Substitutions in a nanobody against a DUF7660 family protein

The target is a DUF7660 family protein from Nostocaceae.

Target sequence: MEEHTVSSRQELAQYIRAMREDLLANPDEWENITLDSYLEALAAYVQDINNLSKNIQIQLDTEQPSWQLFADLLAGAAIYE

Starting nanobody, numbered sequentially rather than by an antibody scheme: QVQLQESGGGLVQAGGSLRLSCAASGQTRGINAIGWFRQAPGKEREFVALIFRRTGSTYYADSVQGRFTISRDNAETTVYLQMNSLKPEDTAVYYCAAYEAGYRTGRNEWRYWGQGTQVTVSS

This is the structural model for those sequences.
Amino acid sequence: MEEHTVSSRQELAQYIRAMREDLLANPDEWENITLDSYLEALAAYVQDINNLSKNIQIQLDTEQPSWQLFADLLAGAAIYE
Amino acid sequence: QVQLQESGGGLVQAGGSLRLSCAASGQTRGINAIGWFRQAPGKEREFVALIFRRTGSTYYADSVQGRFTISRDNAETTVYLQMNSLKPEDTAVYYCAAYEAGYRTGRNEWRYWGQGTQVTVSS
Repeated sequence: MEEHTVSSRQELAQYIRAMREDLLANPDEWENITLDSYLEALAAYVQDINNLSKNIQIQLDTEQPSWQLFADLLAGAAIYE
Repeated sequence: QVQLQESGGGLVQAGGSLRLSCAASGQTRGINAIGWFRQAPGKEREFVALIFRRTGSTYYADSVQGRFTISRDNAETTVYLQMNSLKPEDTAVYYCAAYEAGYRTGRNEWRYWGQGTQVTVSS
């Protein structure tokens, strides 16, 4: 089962814990490994993801986020340079 | 630099199935999603499906929802598009694309594209 099934508050918390474990085990795969750099990247990525939705006509409503979208944003910020 | 190579296109009868493959090579750092687009003769290129790299979550255009499935092989950098219940309206050149996201570079775009693979659905 792919992790795209983050569909609840509890599953989001589990996904975030998995992200922490991934950072600890594989820090070289992350662009943003400090809290400062991660928060900067996260804010930028949240603002910039709107470009993705504008370029495609899909049911990805960045103004009415699902639990899965929160997971997608958190995960993307780890590698957002 | 990322290079994308599609394969699996061809001629199929309506109601049939095809599976497209997109092999990615090169430096994938900064790539947030891989997707499929298609362009029929005389029409604008349109979005088909995407998969987010980190989460594996998938999103589909309404016109293909329930018929097409995007997936990937985690052991390799290959993304697939399984196309079922094909219709003549699905006839197009299908392109694989990679979405680059980077705030330092200002890049937030589908930057890398394959050469395309032809899918023809006969009635």

All structures and effects on binding described here come from a predictive model, and none has been measured in a laboratory.

The first step changes Asn32 to Leu in the nanobody's CDR1 and Tyr99 to Phe in CDR3, and the result is predicted to bind better. Leu32 gives up a hydrogen bond to target Tyr45 but still rests against it. Phe99 keeps the contact with target Leu52 and adds Asn55 and Ile56 as the binder shifts. Less polar side chains probably suit this largely hydrophobic surface, though neither substitution is tested alone. This design becomes the template, the best so far and the base for the next step.

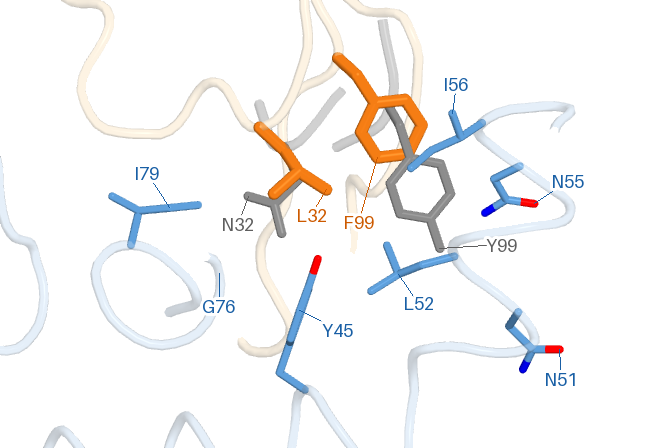
Asn32 to Leu and Tyr99 to Phe near target Tyr45, Leu52, Asn55 and Ile56, with old side chains in gray, new ones in orange and target residues in blue. In every panel, a dashed line is a polar contact in that particular model; the description keeps to bonds found in a majority of the models.

Changing Arg29 to Lys in CDR1 leaves predicted binding about the same. Lysine reproduces the arginine's salt bridge with target Glu31, its hydrogen bond to the Asp28 backbone and its packing with Glu29 and Trp30. Either long, positive side chain seems to serve this acidic stretch, and the template keeps Arg29.

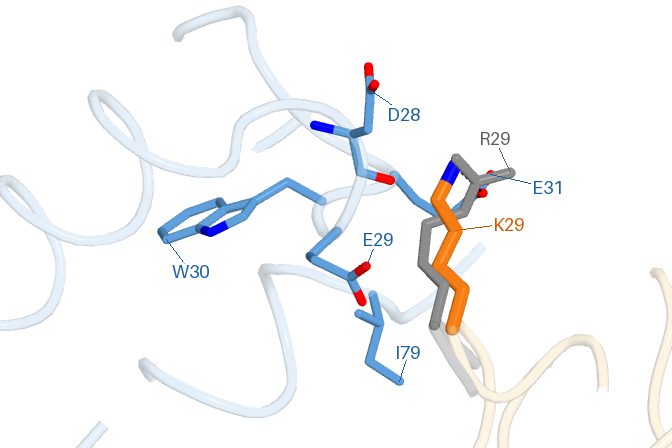
Arg29 to Lys beside target Asp28, Glu29, Trp30 and Glu31.

Phe52 to His in CDR2, together with Gly102 to Tyr in CDR3, is disfavored by the calculation. Phe52 lies against target Ile56 and Ile58, whereas the histidine leaves them to hydrogen bond with Tyr45. Tyr102 packs against target Glu81, which the glycine only grazed. Giving up the isoleucine pair is a plausible cost, but the added bulk at 102 may also contribute. Neither substitution is kept.

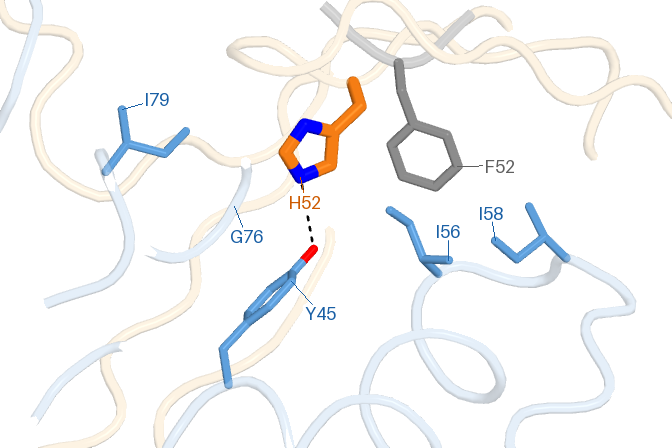
Phe52 to His among target Tyr45, Ile56 and Ile58.

On its own, Tyr103 to Arg in CDR3 is expected to help. Arginine retains the packing with target Ala44, Tyr80 and Glu81, loses a backbone hydrogen bond to Glu81, and takes over a salt bridge to target Glu40 from the binder's Arg104. Its long stem and charged tip appear to suit a site where packing surface is bordered by acids. Arg103 joins the template.

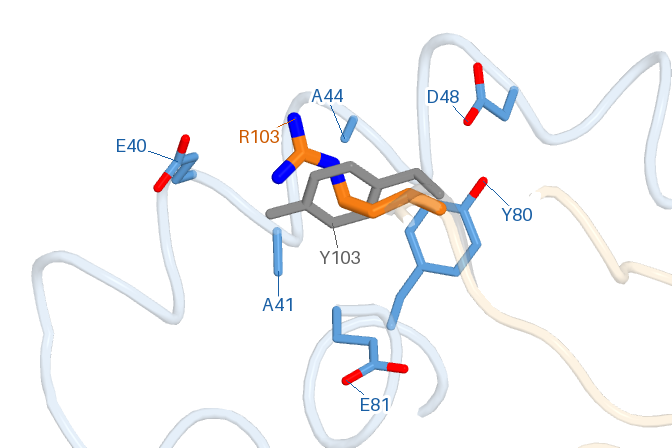
Tyr103 to Arg with target Glu40, Ala44, Tyr80 and Glu81.

The next step combines Arg54 to Leu and Tyr59 to Gly in CDR2 with Phe99 to Leu, and is far inferior by the score. Arg54 forms a salt bridge with target Asp22, hydrogen bonds to the Glu29 backbone and lies along Trp30, Ala75 and Ala78. Leucine makes neither polar link and packs only with Ala75 and Ile79. Gly59 hardly reaches target Ile58, and Leu99 lets go of target Asn55 and Ile56. Shrinking three interface side chains at once probably removes too much, and the template stands.

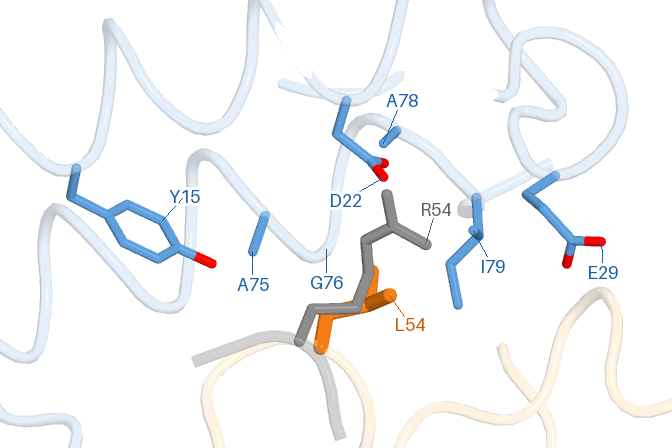
Arg54 to Leu near target Asp22, Glu29, Ala75 and Ile79.

With Arg54 to Met alone, the nanobody is predicted to bind worse. Met54 preserves the hydrogen bond from its backbone to target Tyr15 and the contact with Ala75, but the links to Asp22, Glu29, Trp30 and Ala78 disappear. In this template, the neutral side chain apparently gains too little packing to repay the lost polar interactions, so Arg54 stays.

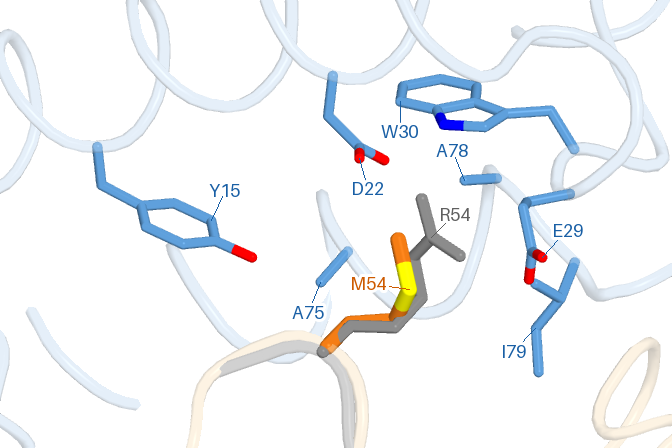
Arg54 to Met near target Tyr15, Asp22, Trp30 and Ala75.

Pairing Arg54 to Tyr with Ser57 to Asn, both in CDR2, is expected to hurt greatly. Asn57 meets target Gln68 and Asp72 just as the serine does. Tyr54 keeps its backbone bond to target Tyr15 but trades the arginine's other contacts, including the salt bridge, for packing with Ile79. That makes position 54 the likelier cause, perhaps because a rigid ring cannot follow the arginine's path. The pair is dropped.

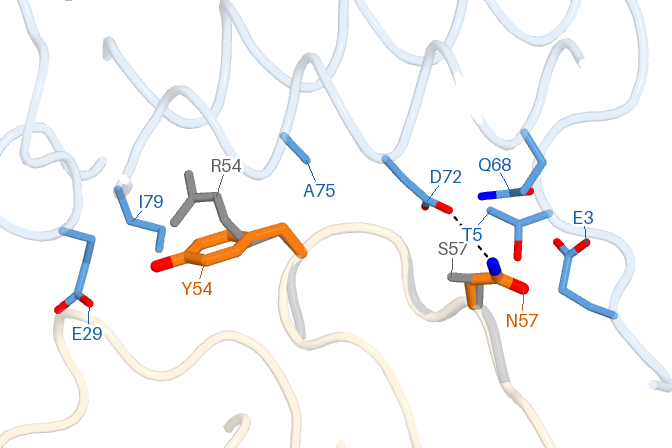
Arg54 to Tyr and Ser57 to Asn with target Gln68, Asp72, Ala75 and Ile79.

Arg54 to Met is then combined with Thr55 to Ser in CDR2 and Asn108 to Ser in CDR3, and the calculation favors the set. This time Met54 settles against target Trp30, Ala75 and Ile79. Ser55 keeps the threonine's hydrogen bond to target Asp72 while shedding its packing there and at Tyr15. Ser108 gives up target Leu52 and both bonds to and touches Asn55. Elsewhere, binder Leu32 reaches target Ile79 and Tyr80, and binder Arg29 gains a salt bridge to Glu81. Since Met54 alone is disfavored, the gain presumably depends on one or both serines, which may let the loops seat differently. All three enter the template.

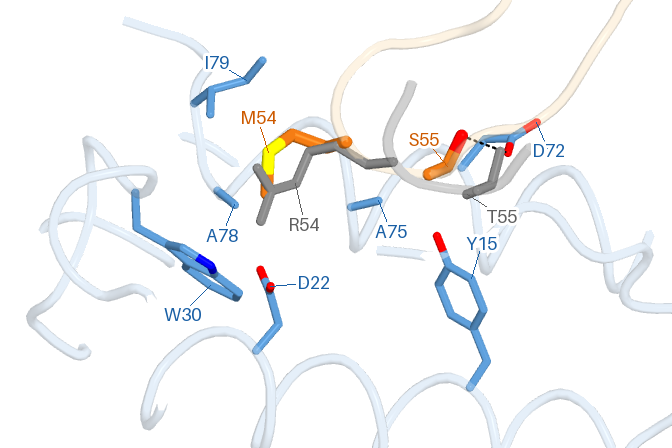
Arg54 to Met and Thr55 to Ser with target Trp30, Asp72, Ala75 and Ile79.

A design carrying Gly56 to Asp and Thr58 to Ile in CDR2, plus Phe99 back to Tyr, is predicted to bind much worse. Ile58 cannot make the threonine's hydrogen bond to target Glu3, and Asp56 brings a negative charge near target Glu2, where it may be repelled. Tyr99 bonds to the backbone of target Leu52 and packs there, leaving Asn55 and Ile56. The binder also shifts, and its Phe52 comes off target Ile56. Any of the three could be responsible, and none is retained.

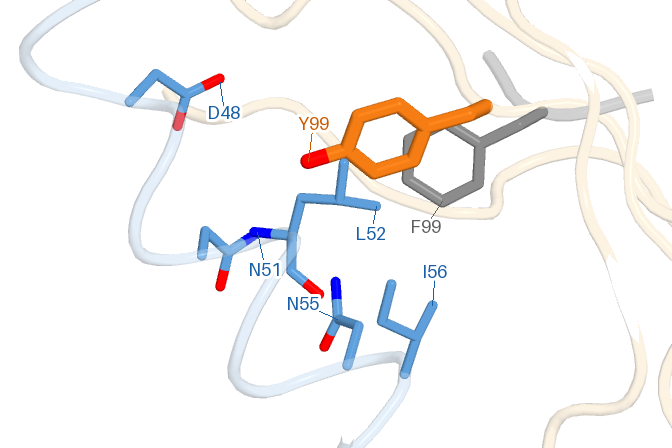
Phe99 to Tyr beside target Leu52, Asn55 and Ile56.

Tyr59 to Asp, Gly102 to Ala and Arg103 to Val together are strongly disfavored by the calculation. The model cannot place this binder reliably, so there are no new contacts to interpret. In the template, Tyr59 covers target Ile58 and Arg103 now pairs with target Asp48. Putting a charge beside the isoleucine and removing that salt bridge are both plausible costs. The template is unchanged.

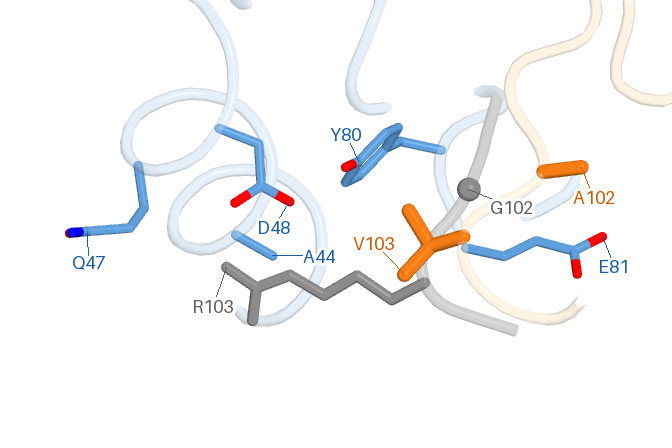
Arg103 to Val and Gly102 to Ala near target Ala44, Asp48, Tyr80 and Glu81.

The single substitution Trp110 to Val in CDR3 is far inferior by the score. Tryptophan both leans on target Ile56 and hydrogen bonds to its backbone, while valine makes no lasting contact with the target. Binder Leu50 and Phe52 also lose their respective holds on target Ile58 and Ile56. The large indole thus seems to anchor the hydrophobic cluster around these isoleucines, and Trp110 remains.

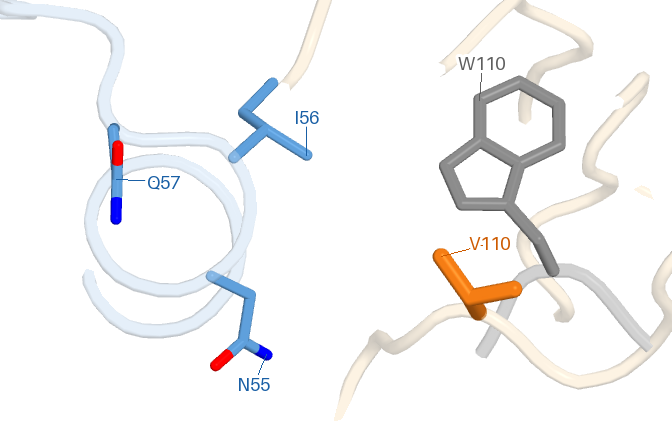
Trp110 to Val next to target Asn55, Ile56 and Gln57.

Arg29 to Gly with Ser108 to Glu is expected to hurt substantially. Glycine forfeits the salt bridges to target Glu31 and Glu81. Glu108 still hydrogen bonds to target Asn55 and adds contact with Leu52. The lost positive charge is the more evident explanation, although adding an acid against an acidic target could cost something too. Both are set aside.

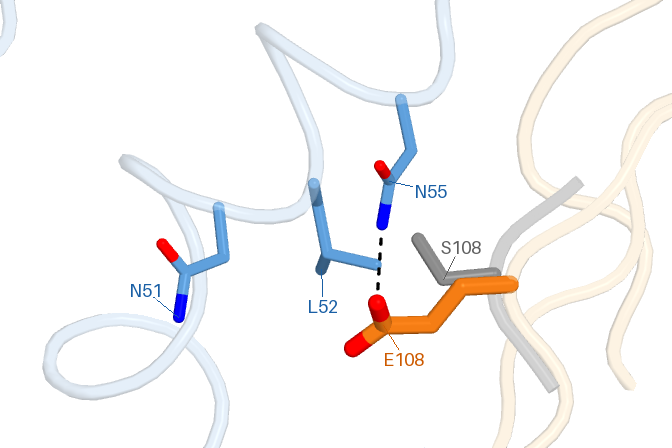
Ser108 to Glu beside target Asn51, Leu52 and Asn55.

After Leu32 to Tyr, the design is predicted to bind worse. Tyrosine keeps the contacts with target Ile79 and Tyr80, hydrogen bonds to their backbones and reaches Tyr45, so its own contacts do not explain the result. The cost may lie elsewhere: binder Arg53 loses a hydrogen bond to the target Glu29 backbone, and Arg103 switches from target Asp48 to Glu40. The template keeps Leu32.

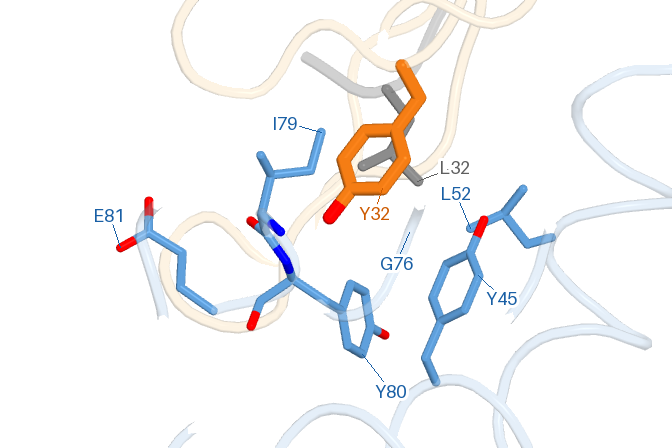
Leu32 to Tyr among target Tyr45, Ile79 and Tyr80.

Leu50 to Ile in CDR2 gives a design that is superior by the score. Leucine touches target Ile56 and Ile58, while isoleucine touches only Ile56, and the binder's framework residue Phe47 picks up Ile58. Binder Met54 also gains target Ala78, although Thr58 loses its hydrogen bond to target Glu3. Moving the side chain's branch closer to the backbone may let neighboring hydrophobic groups fit more comfortably. Ile50 is carried forward.

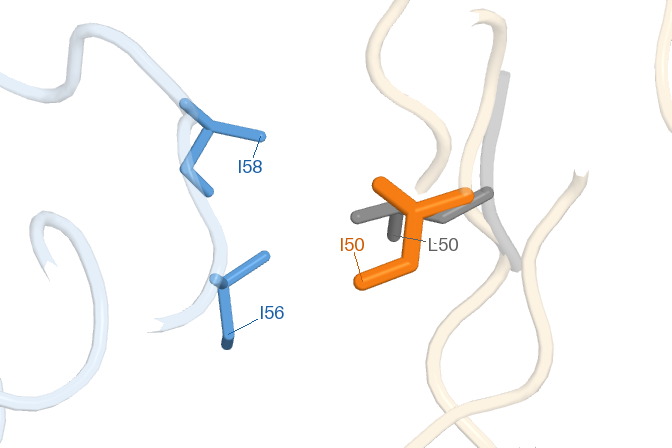
Leu50 to Ile beside target Ile56 and Ile58.

Gly102 to Ala plus Ser108 to Ile is heavily disfavored by the calculation. Ala102 gains contact with target Glu81, but Ile108 loses the hydrogen bond to target Asn55 and only brushes Leu52 and Tyr80. The salt bridge from binder Arg29 to target Glu81 also goes. CDR3 may need a polar group at 108, the flexibility of glycine at 102, or both. The template stays as it is.

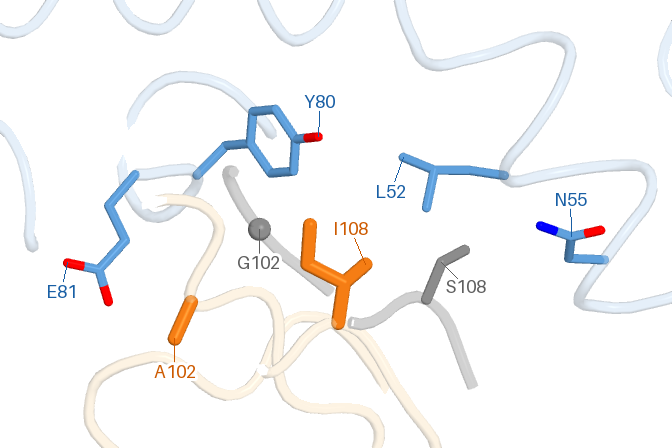
Ser108 to Ile and Gly102 to Ala with target Leu52, Asn55, Tyr80 and Glu81.

With Leu32 to Val, Phe52 to Tyr and Trp110 to Ser, the nanobody is predicted to bind far worse. Val32 touches target Leu52 in place of Ile79 and Tyr80, binder Tyr52 only skims target Ile56 and Ile58, and Ser110 has no stable partner. Given the outcome with Val110, losing the tryptophan could be enough, so the other two substitutions cannot be judged separately. None is adopted.

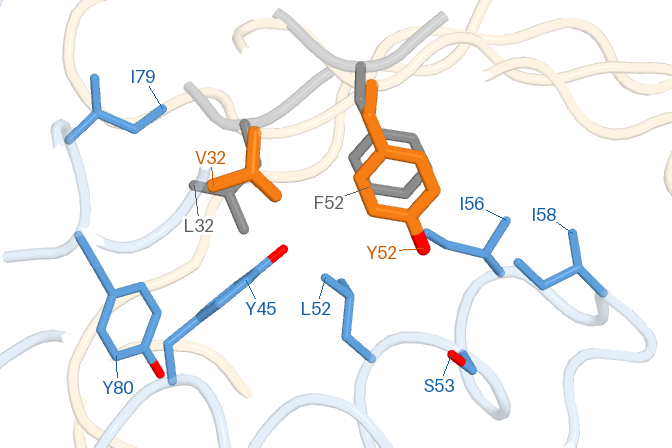
Phe52 to Tyr and Leu32 to Val near target Leu52, Ile56, Ile58, Ile79 and Tyr80.

The best design overall is the template reached with Leu50 to Ile, which also carries Asn32 to Leu, Arg54 to Met, Thr55 to Ser, Tyr99 to Phe, Tyr103 to Arg and Asn108 to Ser. It is predicted to bind far better than the starting nanobody, and its interface is modelled with confidence.

Final sequence: QVQLQESGGGLVQAGGSLRLSCAASGQTRGILAIGWFRQAPGKEREFVAIIFRMSGSTYYADSVQGRFTISRDNAETTVYLQMNSLKPEDTAVYYCAAFEAGRRTGRSEWRYWGQGTQVTVSS

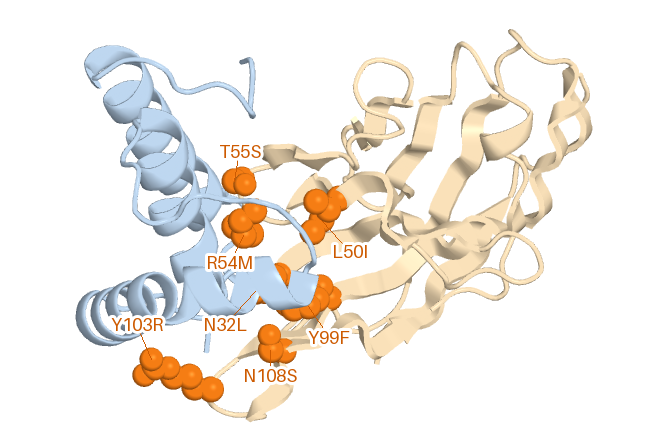
The whole final complex, with the target in pale blue, the binder in pale orange and side chains that differ from the start as orange spheres.

For this target, the predictions favor a binder that covers Leu52, Ile56 and Ile58 with hydrophobic side chains. Binder Phe47, Ile50, Phe52, Tyr59, Phe99 and Trp110 do this job, with single substitutions supporting tryptophan at 110 and isoleucine at 50. A second nonpolar patch around target Ile79 takes binder Leu32 and Met54, though methionine is favored over arginine only in the company of Ser55 and Ser108. Around these patches, the calculation prefers long, positive side chains: binder Arg29, Arg103 and Arg104 meet target Glu31, Asp48 and Glu81, and lysine does about as well at 29 where tested. Small polar residues at binder positions 57 and 108 supply hydrogen bonds to target Gln68, Asp72 and Asn55.

The predictions argue against shrinking binder Trp110, enlarging Leu32 to tyrosine, or removing Arg54 without compensating changes. With less certainty, because the substitutions come in groups, they also disfavor losing the positive charge at 29 or 103, replacing Gly102, and putting smaller or more polar residues at 52, 59 and 99.